# Designing a minibinder against a DUF559 domain

The target is a DUF559 domain-containing protein from Pseudomonadota.

Target sequence: MSTHEKLLTADNPILRQRAKAMRQEMSEAEAKLWQHLRAGRLNGYKFRRQQPMGNYIVDFMCVTPKLIVEADGGQHAEQAGYDHARTAYLNSLSFTVLRFWDHEILQQTNDVLTEILRVLQELEKQAAQAD

Starting binder sequence: MGELEDVEARREDGYVRARVKVKGEPPINYPPMPDEEARALANYIREGEAKYRIRGKIRLPEEAREIIAREIEEALR

Predicted structure:
């Protein structure tokens, strides 16, 4: 498909995500999670939000270690191909991807943060062992 | 049932397009992908998901992964 055809599919997930980033919008779950991740609040790890990565924009990204964290509000089955392609691309850049349901972030926030921290520490341990 | 019913992959206008149908599931329609993204998708499908479990909505049958990955790679030639 041509570049124009990709643009004409304005309801596709890539275009929706770009439009969201351009408006600087955050869902309630994203906002709640960001309040705990910003400014190194989770054990000093630095996260950035709404970061472009190729044709995708990720919710939260830590570069050292490489971890992406995303809120998932529940999407239709037609989004599965987009989700697979997105994850595959991010993995090819050596990022680990964690996804949490919006309701988990909102209602079980401490459990979500504990898991994020566990994975960050695990990735650091793995990097140290590879040396 | 998680049986693979169909996989189609083709290169069109510089992008790879792919569709996968697993019995009993809605079809998976992949977005148009540049070559590097299509290659990454094939590798991901063949070798499994990310190092940590990803909460995905639809999982591909284990026995079908090599077939799907090869169809995507054939489209890249």
């Amino acid at each position: 498909m041509s570049t124009h055809e990709k643009l004409l599919t304005a309801d596709n997930p890539i275009l929706r995500q770009r439009a969201k980033a351009m408006r600087q919008e955050m869902s309630e779950a994203e906002a709640k999670l960001w309040q705990h991740l910003r400014a190194g609040r989770l054990n000093g790890y630095k996260f950035r939000r709404q970061q472009p990565m190729g044709n995708y924009i990720v919710d939260f990204m830590c570069v050292t270690p490489k971890l992406i964290v995303e809120a998932d509000g529940g999407q239709h089955a037609e989004q599965a191909g987009y989700d697979h392609a997105r994850t595959a691309y991010l993995n090819s850049l050596s990022f680990t991807v964690l996804r949490f349901w919006d309701h988990e972030i909102l209602q079980q926030t401490n459990d979500v943060l504990t898991e994020i921290l566990r994975v960050l520490q695990e990735l650091e341990k793995q990097a140290a062992q590879a040396d | 049932m998680g049986e693979l019913e169909d996989v189609e992959a083709r290169r069109e206008d510089g992008y790879v397009r792919a569709r996968v149908k697993v019995k009993g599931e809605p079809p998976i329609n992949y977005p148009p992908m540049p070559d590097e993204e299509a290659r990454a998708l094939a590798n991901y499908i063949r070798e499994g998901e990310a190092k940590y479990r990803i909460r995905g909505k639809i999982r591909l049958p284990e026995e079908a992964r090599e077939i799907i990955a090869r169809e995507i790679e054939e489209a890249l030639r």

All structures and outcomes here come from computation, and no affinity has been measured.

## The binder's first helix and the following loop

Design 1 makes the replacement E37D in the binder's first helix, where the glutamate hydrogen-bonds to target N55 and Y56 and rests against Y89. The modelled interface holds about level, so the starting binder remains the reference for comparison. The pose shifts and the shorter aspartate only grazes Y89, suggesting that those hydrogen bonds are dispensable.

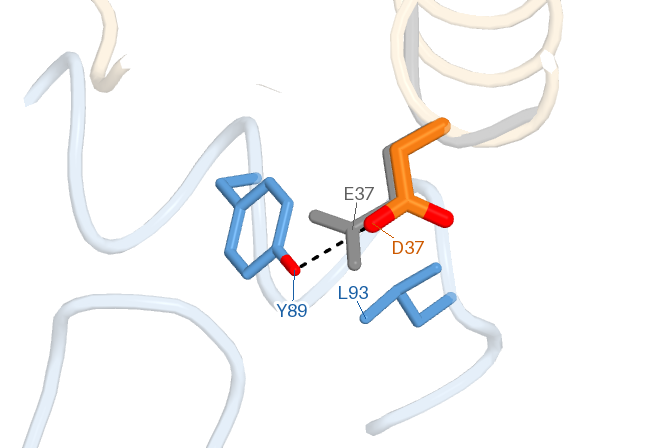
E37D near target Y89 and L93, with the old binder overlaid on the new pose, the old side chain gray, the new one orange and target residues blue. Each close-up shows one of several predicted models, with close polar atoms joined by dashes; the text goes by what most predictions agree on, which may be fewer bonds.

Design 2 tries K57G, removing a loop lysine that forms a salt bridge with target D72 and lies against Q75. This is predicted to boost binding, and the design becomes the reference. G57 merely brushes target H84, but binder Y52 gains contact with L98, while binder R53 meets F100 and pairs with E104. Glycine's flexibility may let the loop settle more favorably.

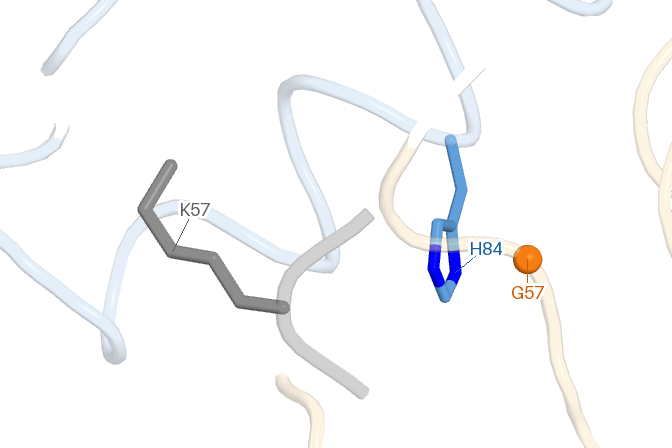
K57G beside target H84, with the old binder overlaid on the new pose.

Design 3 combines E36I, A40I and R55D. In the helix, E36 skims target Y89 and A40 sits against A88; in the loop, R55 lightly touches target R99. The modelled interface deteriorates sharply, and the replacements are dropped. No reliable pose emerges. Crowding at position 40 or the charge reversal at 55 could be responsible, but their effects cannot be separated.

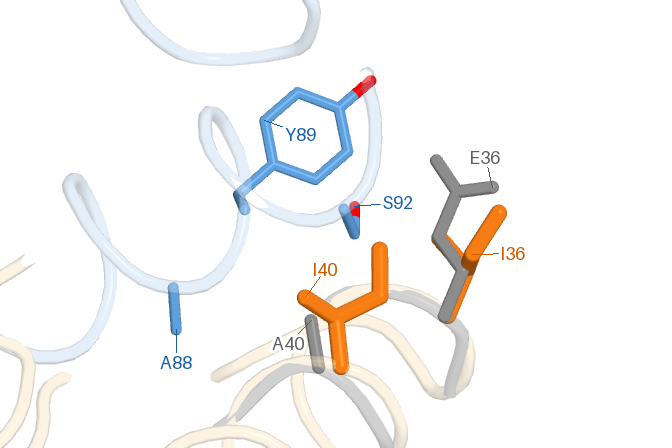
A40I and E36I overlaid on the earlier pose, near target A88, Y89 and S92.

Design 4 brings together L41V, R53F and G56A. The helix leucine lies against target H84 and A88, R53 contacts F100 and E115 and pairs with E104, and G56 grazes H84. Predicted binding is far weaker, so the reference stands. The binder finds no convincing placement, perhaps because it gives up both leucine's reach and arginine's charge.

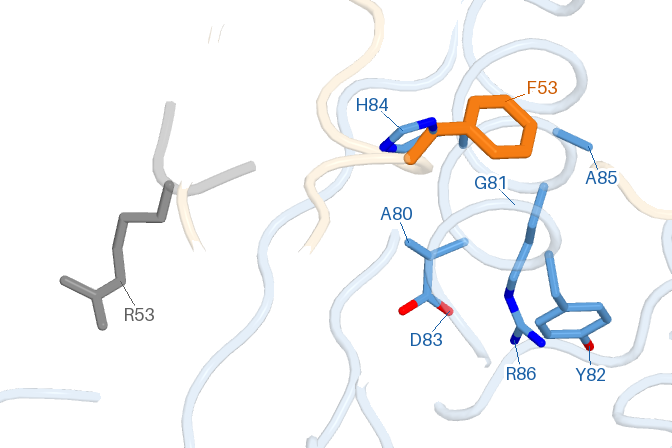
R53F overlaid on the earlier pose, with target residues A80 through R86.

## The binder's third strand and loops

Design 5 tests Y30T in the third strand. The tyrosine covers target G81 and H84 and hydrogen-bonds to the histidine. The replacement is predicted to diminish binding greatly and is discarded. No dependable pose remains. Glycine leaves room on a helix surface for a flat ring, and threonine is probably too short to fill it.

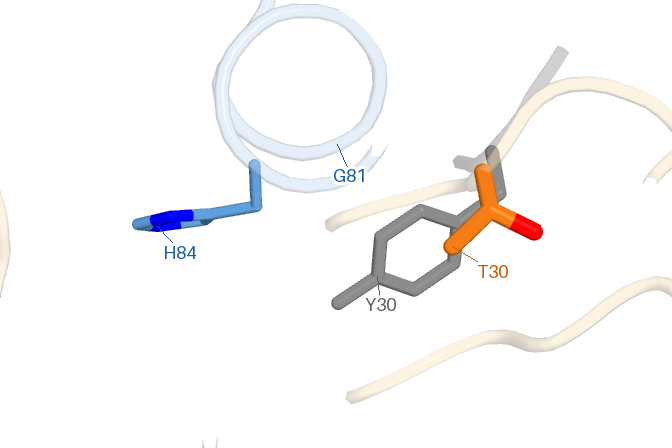
Y30T with target G81 and H84.

Design 6 takes G56A alone, at the loop glycine that brushes target H84. Predicted binding is essentially unchanged, and the reference stays. A56 makes a backbone hydrogen bond to H84 without evident benefit. Its tolerance here suggests that L41V, R53F or the combination caused the loss in design 4.

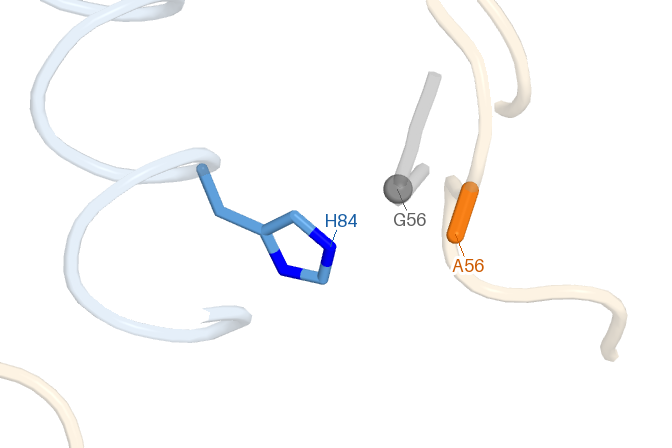
G56A next to target H84.

Design 7 introduces P34K at a loop proline in slight contact with target N55. The modelled interface is about as good as before, and proline is retained. The lysine finds no lasting partner, although binder R55 now touches target D72. Position 34 seems peripheral.

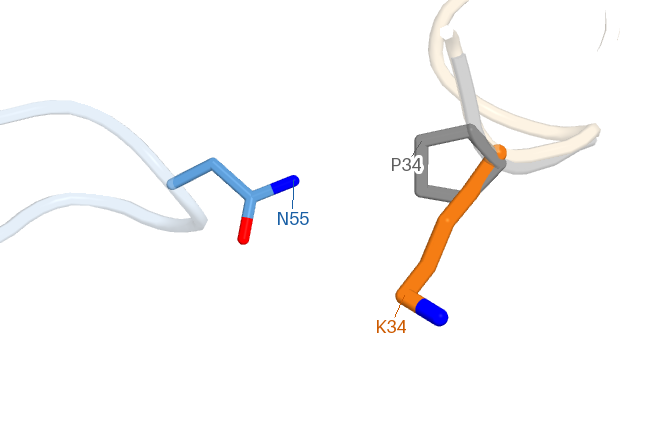
P34K near target N55.

In design 8, I54V shortens a loop side chain that rests on target T87 and V97. There is little change in predicted binding, and the reference is kept. Valine holds T87 but loses V97. Binder R55 takes over from R53 against target F100, while the contacts of binder E37 with N55 and binder Y52 with T96 lapse. The loop apparently accommodates the smaller residue by rearranging.

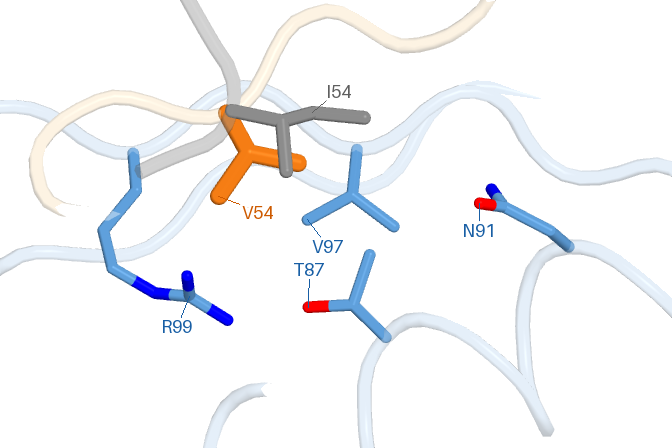
I54V among target T87, N91, V97 and R99.

Design 9 replaces the same isoleucine, with its contacts to target T87 and V97, through I54Y. The binder is predicted to bind more tightly, making this the new reference. Tyrosine lies against target R99, whose long side chain can suit an aromatic ring. Binder Y44 gains N91, and binder I45 and L60 reach H84, although binder I28 loses A80 and H84 and binder A40 eases off A88. The benefit may come from this wider repacking as much as from the ring itself.

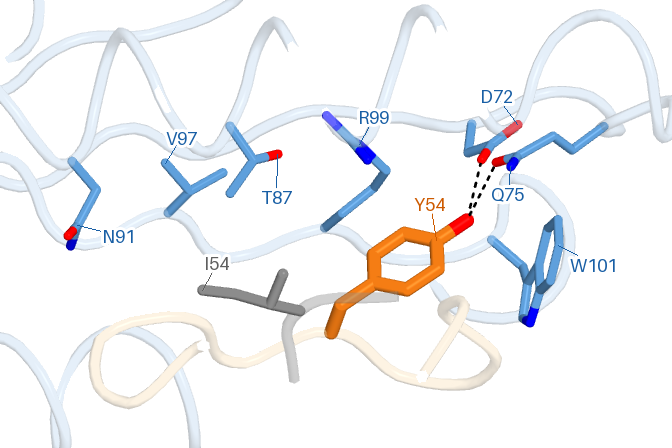
I54Y with target D72, Q75, T87, N91, V97, R99 and W101.

## The helix face and its surroundings

Design 10 applies A40D to a helix alanine that now only skims target A88, Y89 and S92. The modelled interface deteriorates markedly, so alanine stays. Aspartate presses against A88 and S92 and the pose shifts, separating binder E36 from target Y89 and binder E37 from Y56. A larger, charged group probably fits poorly where the helices approach closely. Crowding would also fit the result with A40I in design 3.

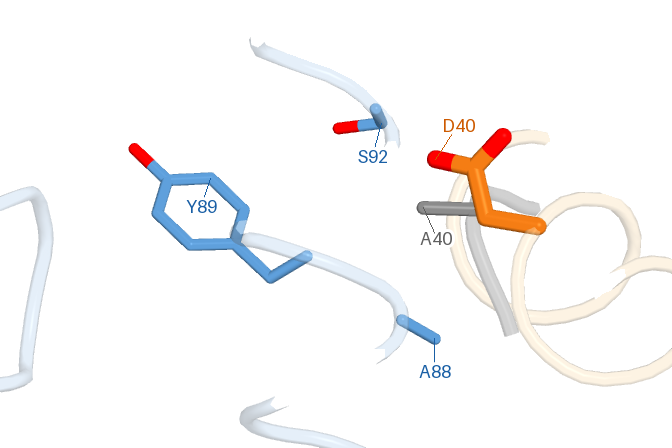
A40D facing target A88, Y89 and S92.

Design 11 combines A18L, E37L and G56A. Neither A18, in the second strand, nor G56 steadily touches the target, while E37 hydrogen-bonds to target N55 and Y56 and lies against Y56 and Y89. The modelled interface improves, and all three replacements enter the reference. L37 nestles against target A85 and Y89, A56 forms a backbone hydrogen bond to R99, and L18 makes no stable contact. Binder I28 also regains A80, while binder E36 leaves Y89. Leucine plausibly suits this nonpolar patch better than glutamate, but no single replacement can be credited.

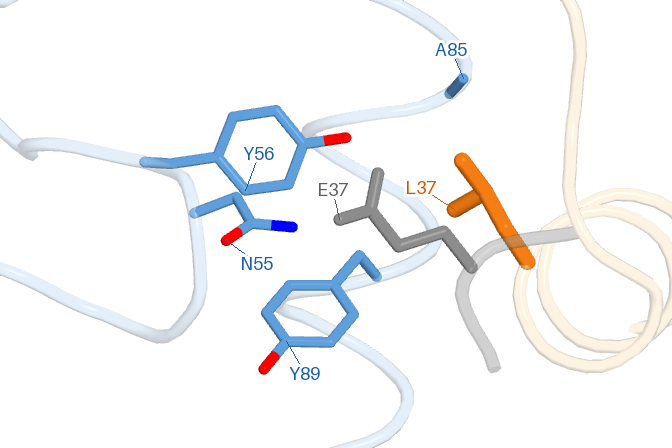
E37L with target N55, Y56, A85 and Y89.

Design 12 reverses a helix charge with E49R, where the glutamate hydrogen-bonds to target H84. This version is predicted to bind more weakly and is set aside. Arginine has no steady partner, and binder L60 also loses H84, despite new contacts from binder A40 to A88 and binder R55 to W101. Unlike glutamate, arginine cannot accept a side-chain hydrogen bond from histidine, which may explain the decline.

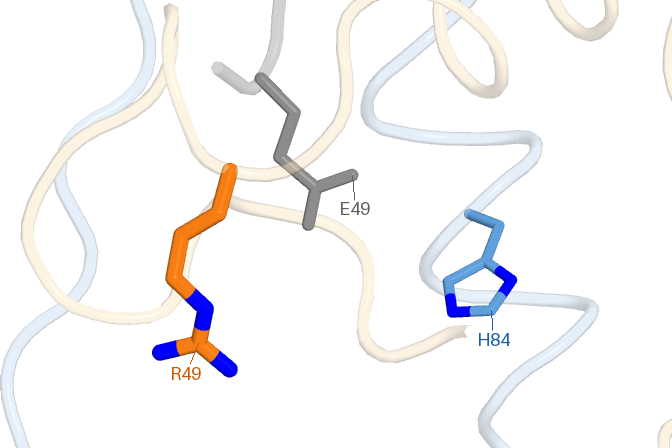
E49R near target H84.

Design 13 substitutes an aromatic ring for that same partner of target H84, using E49W. Predicted binding falls steeply, and glutamate is retained. The complex has no trustworthy pose. Tryptophan likewise lacks the acceptor, and its rigid bulk may add crowding.

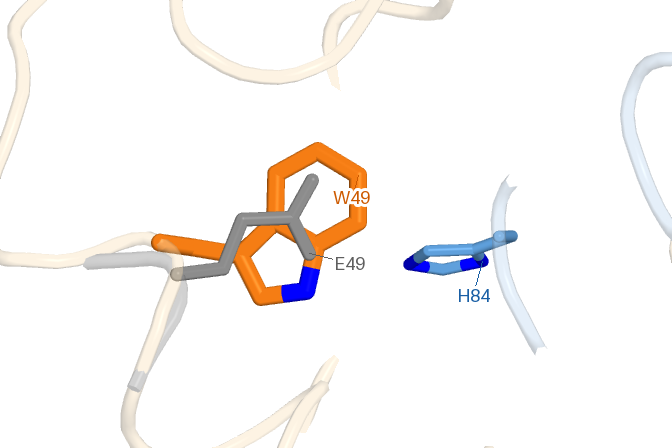
E49W overlaid on the earlier pose beside target H84.

## Along the target helix from A77 to Y89

Design 14 joins three loop replacements, P27S, I58W and L60H. P27 grazes target A77, I58 rests on A80 and H84, and L60 touches H84. Together they are predicted to diminish binding substantially, and none is kept. S27 has no steady contact. W58 and H60 preserve their predecessors' partners, and W58 adds a backbone hydrogen bond to H84, but binder I45 and E49 lose that histidine. The new rings may disturb the cluster around it, though the individual effects are unresolved.

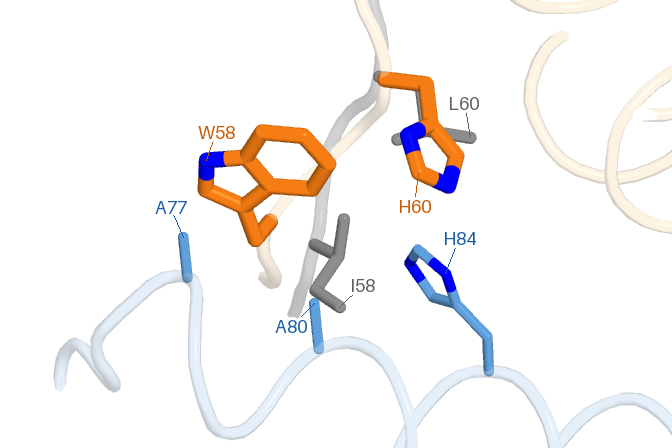
I58W and L60H near target A77, A80 and H84, with the old binder overlaid on the new pose.

Design 15 tests L37V at the helix leucine lying on target A85 and Y89. The modelled interface deteriorates, and leucine stays. Valine keeps these partners and adds Y56, and binder M33 reaches A85, yet binder E49 loses its hydrogen bond to H84. Valine's shorter, branched shape, less favorable in helices, may subtly alter how the binder sits.

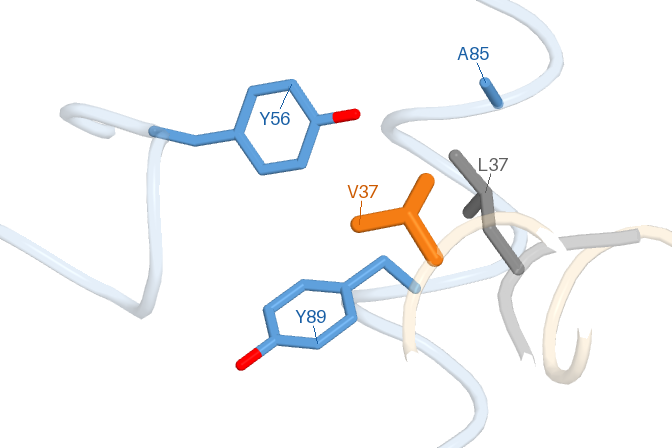
L37V against target Y56, A85 and Y89.

Design 16 makes Y30K, replacing the strand tyrosine that covers target G81 and hydrogen-bonds to H84. The binder is predicted to bind far more weakly, leaving the reference unchanged. No credible pose is found. Lysine has length and threonine has a hydroxyl, but neither supplies the broad ring that this site appears to need.

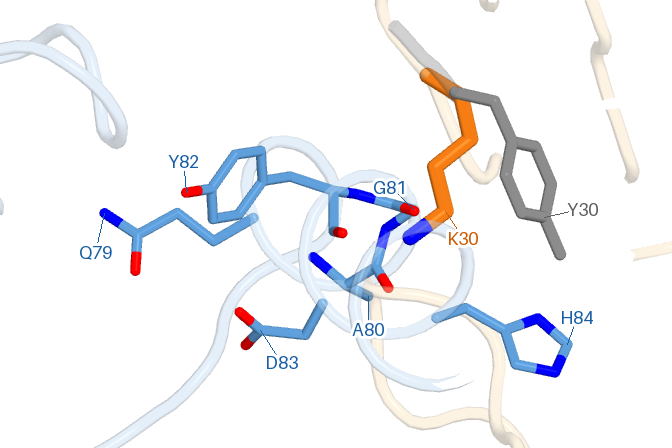
Y30K overlaid on the earlier pose, with target residues Q79 through H84.

## What the target favors

The best overall is design 11, carrying A18L, E37L, I54Y, G56A and K57G. Its interface is modelled with confidence, and it is predicted to bind much more tightly than the starting binder.

Final binder sequence: MGELEDVEARREDGYVRLRVKVKGEPPINYPPMPDELARALANYIREGEAKYRYRAGIRLPEEAREIIAREIEEALR

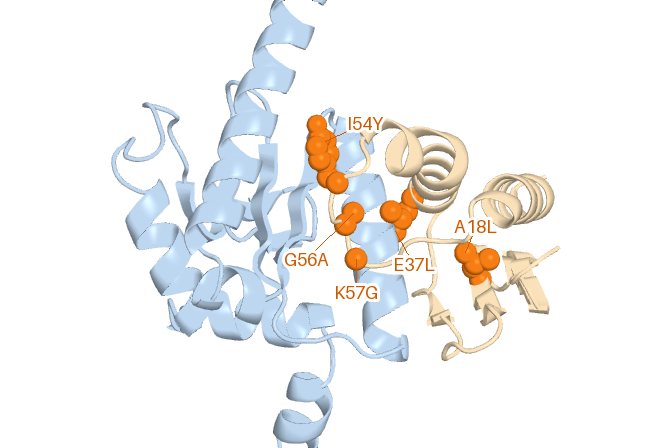
The final complex, with the target pale blue, the binder pale orange and side chains that differ from the start as orange spheres.

The predictions favor a binder that surrounds target H84. Tyrosine at binder position 30 and glutamate at 49 supply hydrogen bonds, while L41, Y44, I45, I58 and L60 provide largely nonpolar packing. Farther along the target helix, they favor a small alanine at binder position 40 and leucine over valine at 37, against A85 and Y89.

Beside the target's strand, the preferred binder loop has glycine at 57 and tyrosine at 54, which finally rests on target L98. Binder R55 and A56 make backbone hydrogen bonds to target R99, and R55 pairs with E104.

The replacements to avoid, on these predictions, are those that remove the ring at 30, put aspartate at 40 or exchange the acceptor at 49 for a bulky or positive group. Added contacts are a poor guide when they come at the expense of the arrangement around target H84.